How does a protein grip a surface crowded with carboxylates? Glutamate and aspartate are comfortable in water, so a binder that covers them must offer charges or hydrogen bonds in return, while making use of whatever nonpolar surface lies between them. That is the problem posed by this acidic patch of helices and loops on a THUMP domain-containing protein.

Here is the target: MTDIEAAIREAFEHTEYDLGSVAVNRRQVRVPVIEEGADPDALRAVIEEALGADALATVTVTTERIAGEDTVGTVVSFRYRG

And here is our starting binder, a nanobody: QLQLVETGGGLVKPGGSLRLSCVVSGFVSRFMSLAWVRQAPGKELEWVSSIRLPGNIKYYEDSVKGRFTISTDNAKNTLYLQMSSLKPEDTAVYYCARVKRRFGRPYYTHWGQGTQVTVSS

Predicted structure:
């Protein structure tokens, strides 16, 4: 588990949000949340708590089927700048 | 450590009202979820209502909708359950609990000691 993924999982542990497989490829980060229609601002706030507000660039939030799950999730993708 | 303490139970006649309180101490975080769960004599635990902090996302079991209202006072770290139109079948020990999810399934990690609600003539 990368330091980025570990920080994200720690921050989400204090919430009700349930994470799927977090992907970190160089500076590209993908954070799937197993909840359809999760509030993008809330998810961004949790990730910023983990990494710092200045650490996130090119943030996108999409609705996707989560691999290995029979459900639709909310996925936050960004470039890590820290 | 997160701690939960319920108060406000008592004896009330059918059709009456009670407000339960749950004081939350220790670490409280944004987007944490709390629930009221009850257990009637000889019955299994039954989820009643849940709220995701800071307080505008609320859920209710079908049999209590329109009669019970869950809320929070975040300045006092207190969770409430306002119960009205109470029925004998609402008689139970009411617990405050922290809700988490794993693979979409809810489970409870922290529990209060419970407060008795008795609805009887």
């Amino acid at each position: 588990m990368t330091d980025i993924e570990a920080a994200i999982r720690e921050a989400f542990e204090h919430t009700e949000y349930d994470l799927g497989s977090v992907a970190v490829n160089r500076r590209q980060v993908r954070v799937p949340v197993i909840e359809e229609g999760a509030d993008p601002d809330a998810l961004r706030a949790v990730i910023e708590e983990a990494l710092g507000a200045d650490a996130l660039a090119t943030v996108t939030v999409t609705t996707e089927r989560i691999a290995g799950e029979d459900t639709v999730g909310t996925v936050v993708s960004f470039r890590y700048r820290g | 450590q997160l701690q939960l303490v319920e108060t406000g139970g008592g004896l009330v006649k059918p059709g009456g009202s009670l407000r339960l309180s749950c004081v939350v101490s220790g670490f409280v975080s944004r987007f944490m979820s709390l629930a009221w769960v009850r257990q009637a004599p000889g019955k299994e635990l039954e989820w009643v209502s849940s709220i995701r902090l800071p307080g505008n996302i609320k859920y209710y079991e079908d049999s209590v909708k329109g009669r019970f209202t869950i809320s929070t006072d975040n300045a006092k770290n207190t969770l409430y359950l306002q119960m009205s139109s109470l029925k004998p079948e609402d008689t139970a020990v009411y617990y405050c609990a922290r809700v988490k999810r794993r693979f979409g399934r809810p489970y409870y990690t922290h529990w209060g000691q419970g407060t008795q609600v008795t609805v009887s003539s």

Every structure and binding outcome here comes from computation, with nothing measured at the bench. Numbering runs sequentially along each chain, without an antibody scheme.

At the outset, the nanobody's S33, R52 and R101 surround the target's E16, while its F31 lies against target T15, Y17, A42 and V46. We compare each new design with the best so far, the working design.

We begin with G104N in CDR3, and the modelled interaction gets weaker. The glycine's backbone hydrogen-bonds to target D18, whereas the asparagine design cannot be placed reliably, leaving no new contacts to interpret.

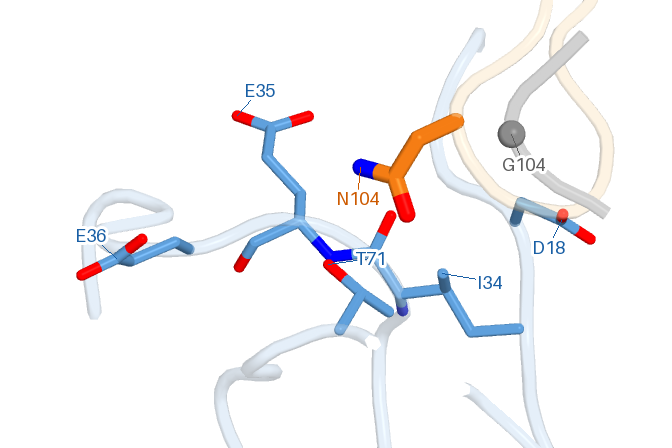
G104N laid onto the earlier pose, with the old residue gray, the new one orange, and target residues including D18, E35 and E36 blue. Here and below, any dashes link polar atoms that lie close in one sampled model; the text goes by what most predictions agree on, which may be fewer bonds.

Next door, F103Y comes out behind in the prediction. Either residue bonds to target D18 through its backbone. Over in CDR1, the binder gains contacts with target E49 but loses backbone hydrogen bonds to H14 and E16. Nothing at the mutated position explains the setback.

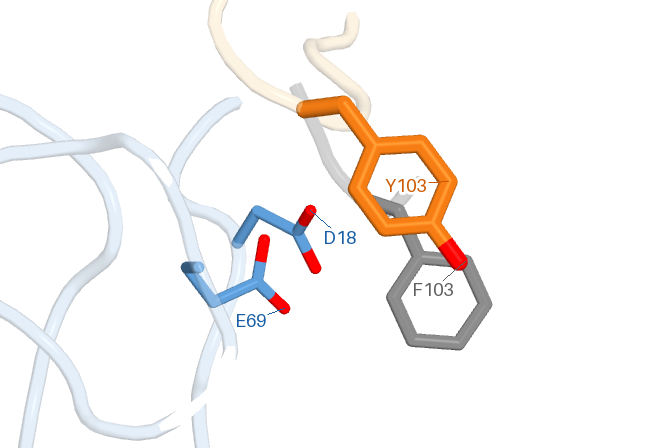
F103Y beside target D18 and E69.

With R101Y, also in CDR3, the modelled interaction gets much weaker. Arginine lies along target E16 and forms a salt bridge with it. Tyrosine has no positive charge to offer, which may be why no convincing pose emerges.

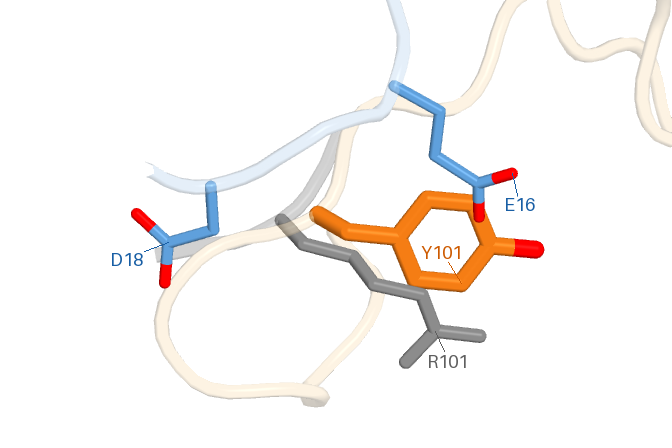
R101Y laid onto the earlier pose, near target E16 and D18.

Now P54F, in CDR2, comes out ahead in the prediction. Proline has no lasting contact, but phenylalanine rests on A42 and A45 of a target helix, whose small methyl groups plausibly leave a nonpolar shelf for the ring. CDR1 shifts too, with binder R30 now pairing with target E49, though the same shift accompanies the unsuccessful F103Y. P54F enters the working design.

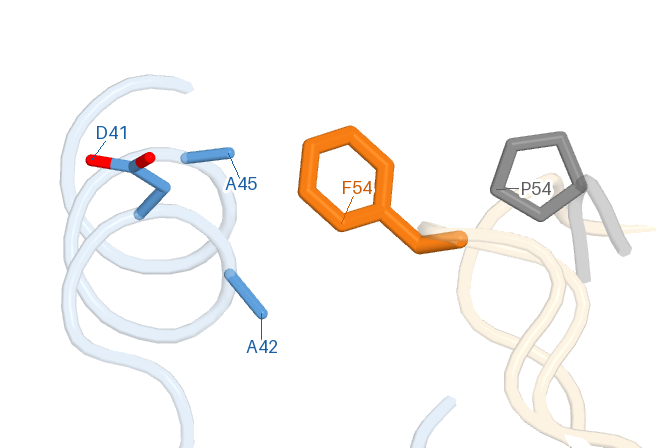
P54F near target D41, A42 and A45, with the old binder laid onto the new pose.

In CDR1, S33N weakens the modelled interaction. Like serine, asparagine touches target E16 and hydrogen-bonds to it. But binder R101 stops packing against E16, and binder K100 loses its salt bridge to target E13, suggesting that the larger side chain disturbs its neighbours.

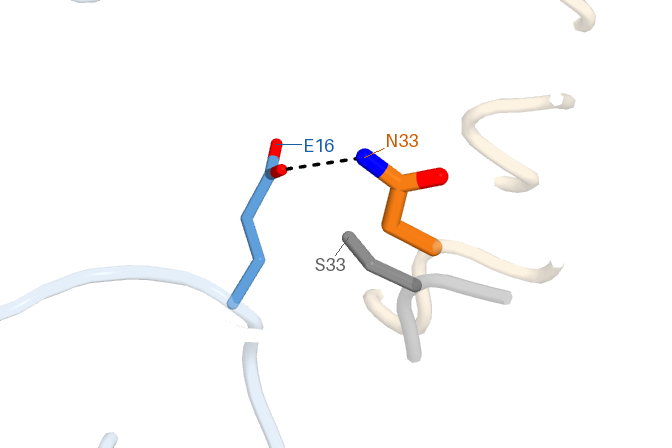
S33N beside target E16.

The CDR1 pair F31L+M32S falls far behind in the prediction. In the working design, F31 covers target T15, A45, V46 and E49, while M32 only grazes H14. The new design has no dependable pose. Losing the ring is a plausible cause, but we cannot separate the two mutations.

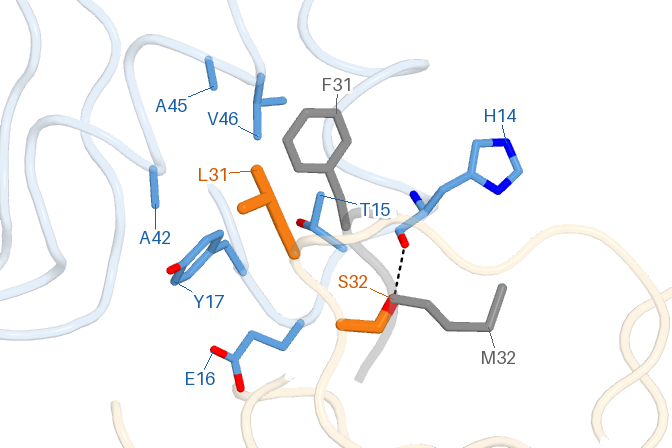
F31L+M32S with target residues including H14, T15, A45 and V46.

F27N, in the same loop, makes the modelled interaction weaker. Asparagine still touches target H14, but a small amide is probably a poorer partner for histidine than an aromatic ring. Binder R52 also lets go of target Y17, and new contacts elsewhere do not compensate.

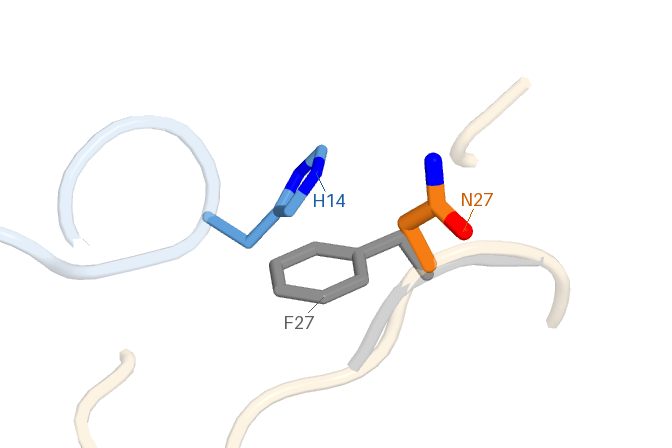
F27N beside target H14, with the old binder laid onto the new pose.

R52F+R101E, spanning CDR2 and CDR3, leaves the modelled interaction far weaker. Both arginines form salt bridges to target E16, and R52 also reaches E35. With one charge removed and the other reversed, no reliable pose remains. Repulsion seems likely, although each mutation's share is unknown.

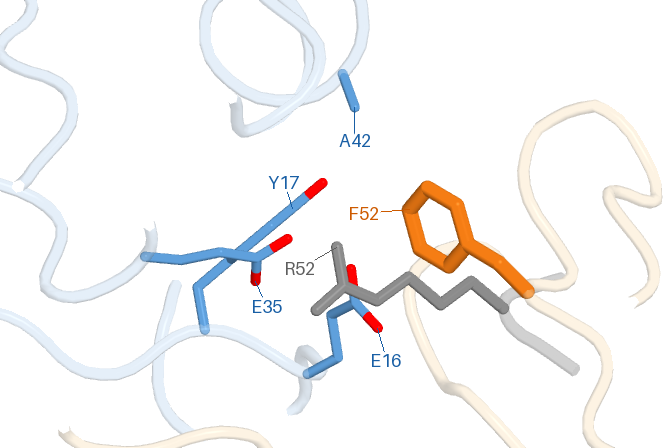
R52F among target E16, Y17, E35 and A42.

Back in CDR1, S33R comes out far behind in the prediction. Serine's hydrogen bond to target E16 gives way to a complex that cannot be modelled with confidence. Taken with S33N, this suggests a tight space, where even a complementary charge cannot make up for bulk.

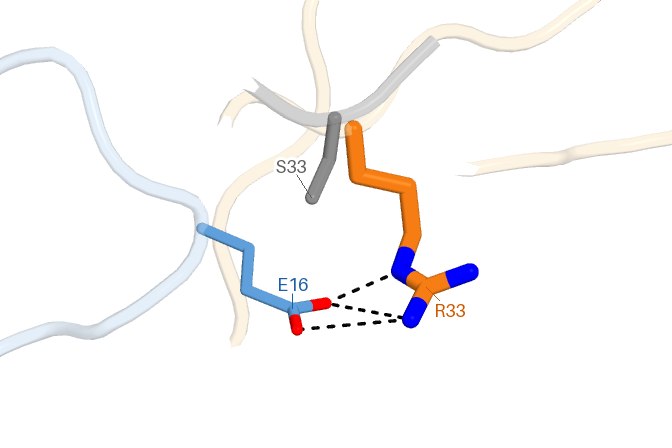
S33R beside target E16.

With G55K+F103Y, in CDR2 and CDR3, the modelled interaction gets stronger. Where glycine has no stable partner, lysine forms salt bridges to target D39 and D41. Position 103 keeps its backbone bond to target D18. The new bridges and the earlier F103Y result point toward lysine, but it is never tested alone. Both mutations join the working design.

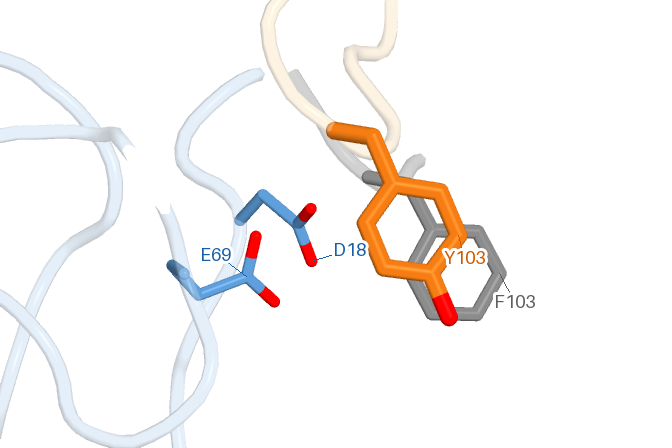
F103Y with target D18 and E69.

K100F, in CDR3, puts the design far behind in the prediction. Lysine pairs with target E13 and hydrogen-bonds to the backbone of E13 and T15. Phenylalanine can do neither and merely brushes T15 and E16, so this position appears to need polar chemistry.

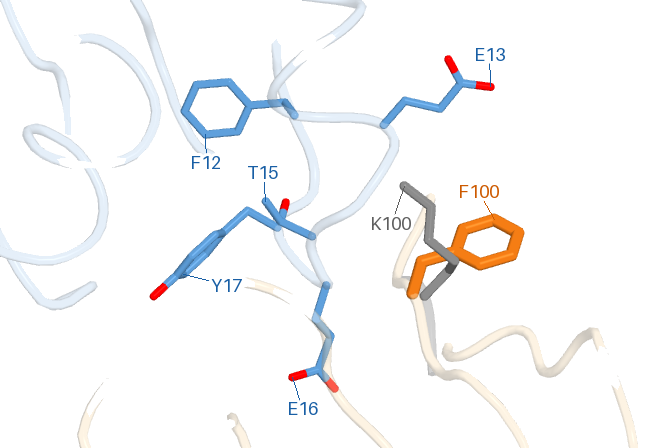
K100F near target E13, T15 and E16.

After F31Y in CDR1, the modelled interaction is much weaker. Tyrosine retains most of the ring's packing and adds hydrogen bonds to target E49 and the E16 backbone. Meanwhile, binder F54 leaves target A45, and binder Y103 loses its bond to target D18. Perhaps accommodating the longer side chain displaces the other loops.

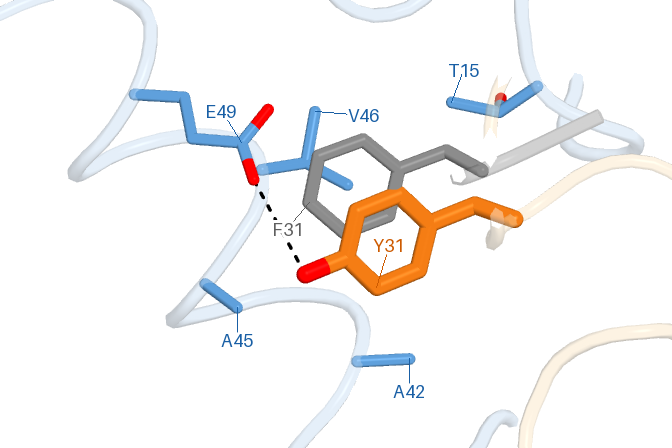
F31Y among target T15, A42, A45, V46 and E49.

One position earlier, R30G comes out behind in the prediction. The salt bridge to target E49 disappears, glycine supplies no lasting replacement, and binder F31 also loses touch with E49. The arginine probably helps hold CDR1 against this helix.

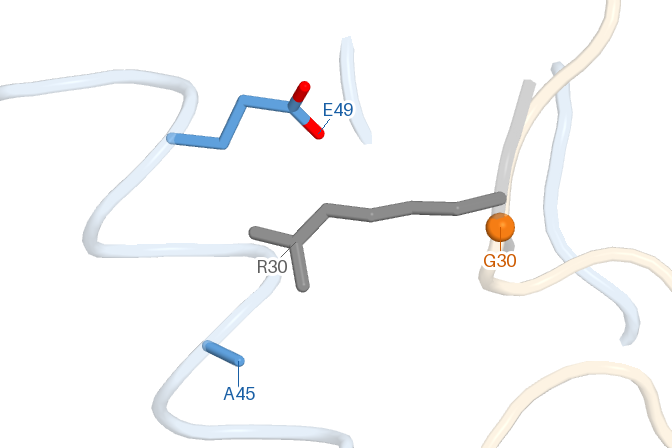
R30G near target A45 and E49.

We return to G104N in CDR3, and the modelled interaction gets stronger. By now the glycine has no steady contact. Asparagine settles against target E35 and E36, bonding to E35 through its own backbone and also to the backbone of E36. Contacts reorganize around it, and binder R52 gives up its bridge to E35. The mutations acquired since the first attempt presumably let the loop sit differently. We carry G104N forward.

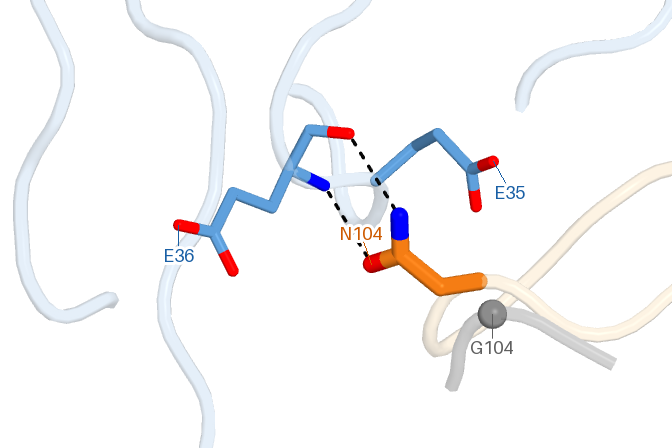
G104N beside target E35 and E36, with the old binder laid onto the new pose.

F31H, in CDR1, comes out about level in the prediction. Histidine preserves the packing against target T15, A45 and V46, and trades packing against E49 for a hydrogen bond. Tyrosine also makes that bond, so compactness may be why histidine is tolerated. The working design keeps F31.

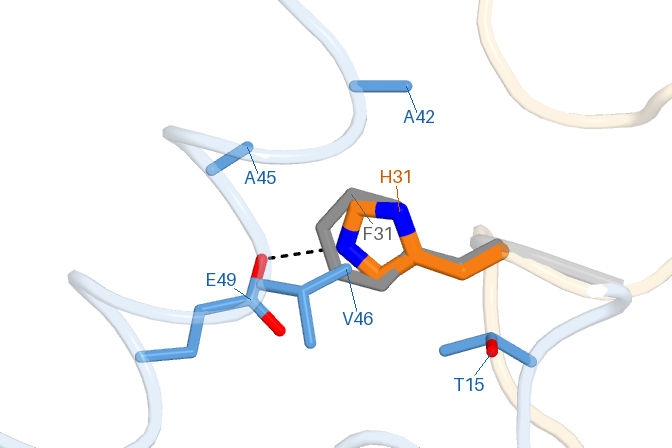
F31H among target T15, A42, A45, V46 and E49.

In CDR2, F54M weakens the modelled interaction. The ring spans target D41, A42 and A45, while methionine reaches only A42, and binder K55 no longer rests against D41. A broad, flat side chain seems to cover this helix better than a flexible one.

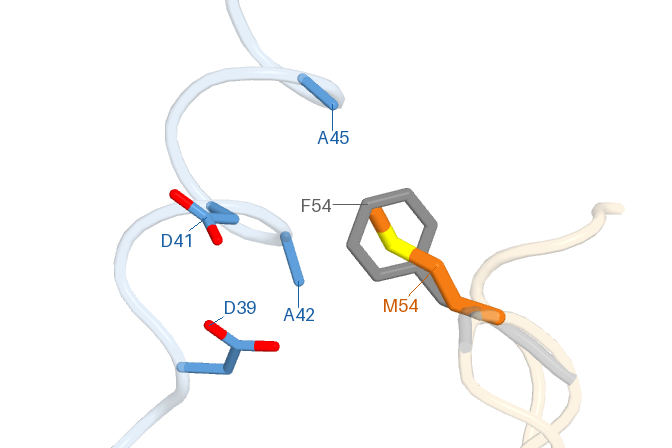
F54M near target D39, D41, A42 and A45.

R52Y, in the same loop, leaves the modelled interaction essentially unchanged. Tyrosine gives up the salt bridge to target E16 but still lies against it, and adds packing and a hydrogen bond with D39. The exchange apparently balances out, and R52 stays.

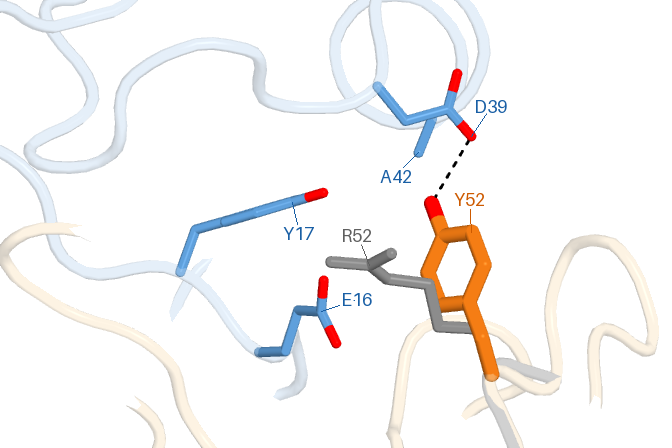
R52Y among target E16, Y17, D39 and A42.

The best design overall therefore carries P54F+G55K+F103Y+G104N. It comes out far ahead of the start in the prediction, with a confidently modelled interface.

Its sequence is: QLQLVETGGGLVKPGGSLRLSCVVSGFVSRFMSLAWVRQAPGKELEWVSSIRLFKNIKYYEDSVKGRFTISTDNAKNTLYLQMSSLKPEDTAVYYCARVKRRYNRPYYTHWGQGTQVTVSS

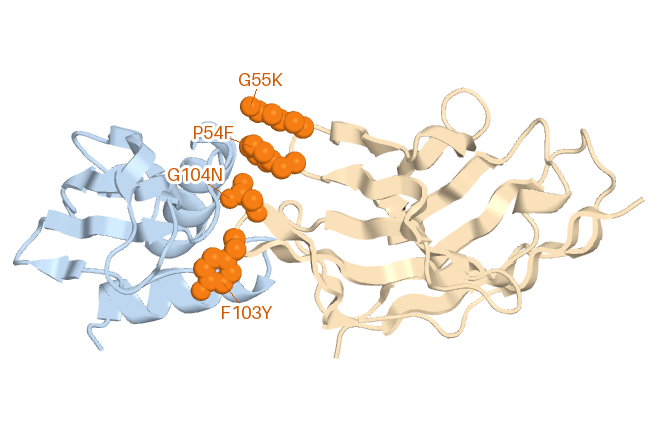
The whole final complex, with the target pale blue, the binder pale orange, and side chains that differ from the start as orange spheres.

So what does this target want? The predictions favor positive side chains placed where they reach its acids. In the final model, binder R30 pairs with target E49, R52 with E16, K55 with D39 and D41, R101 with E35, and both K100 and R102 with D18. At binder position 52, a hydrogen-bonding tyrosine does about as well.

They also favor rings at binder position 27, against target H14, and at 31 and 54, against the helix bearing A45. Phenylalanine suits all three, and histidine is comparable at 31. A small serine at 33 suits target E16. With the other retained mutations in place, asparagine is preferred at 104, beside a Y103 that touches target I34 and T71 and hydrogen-bonds to E69.

What the predictions discourage is enlarging binder position 33, putting tyrosine at 31, giving up the rings at 27 or 54, and removing the positive charge at 30, 100 or 101.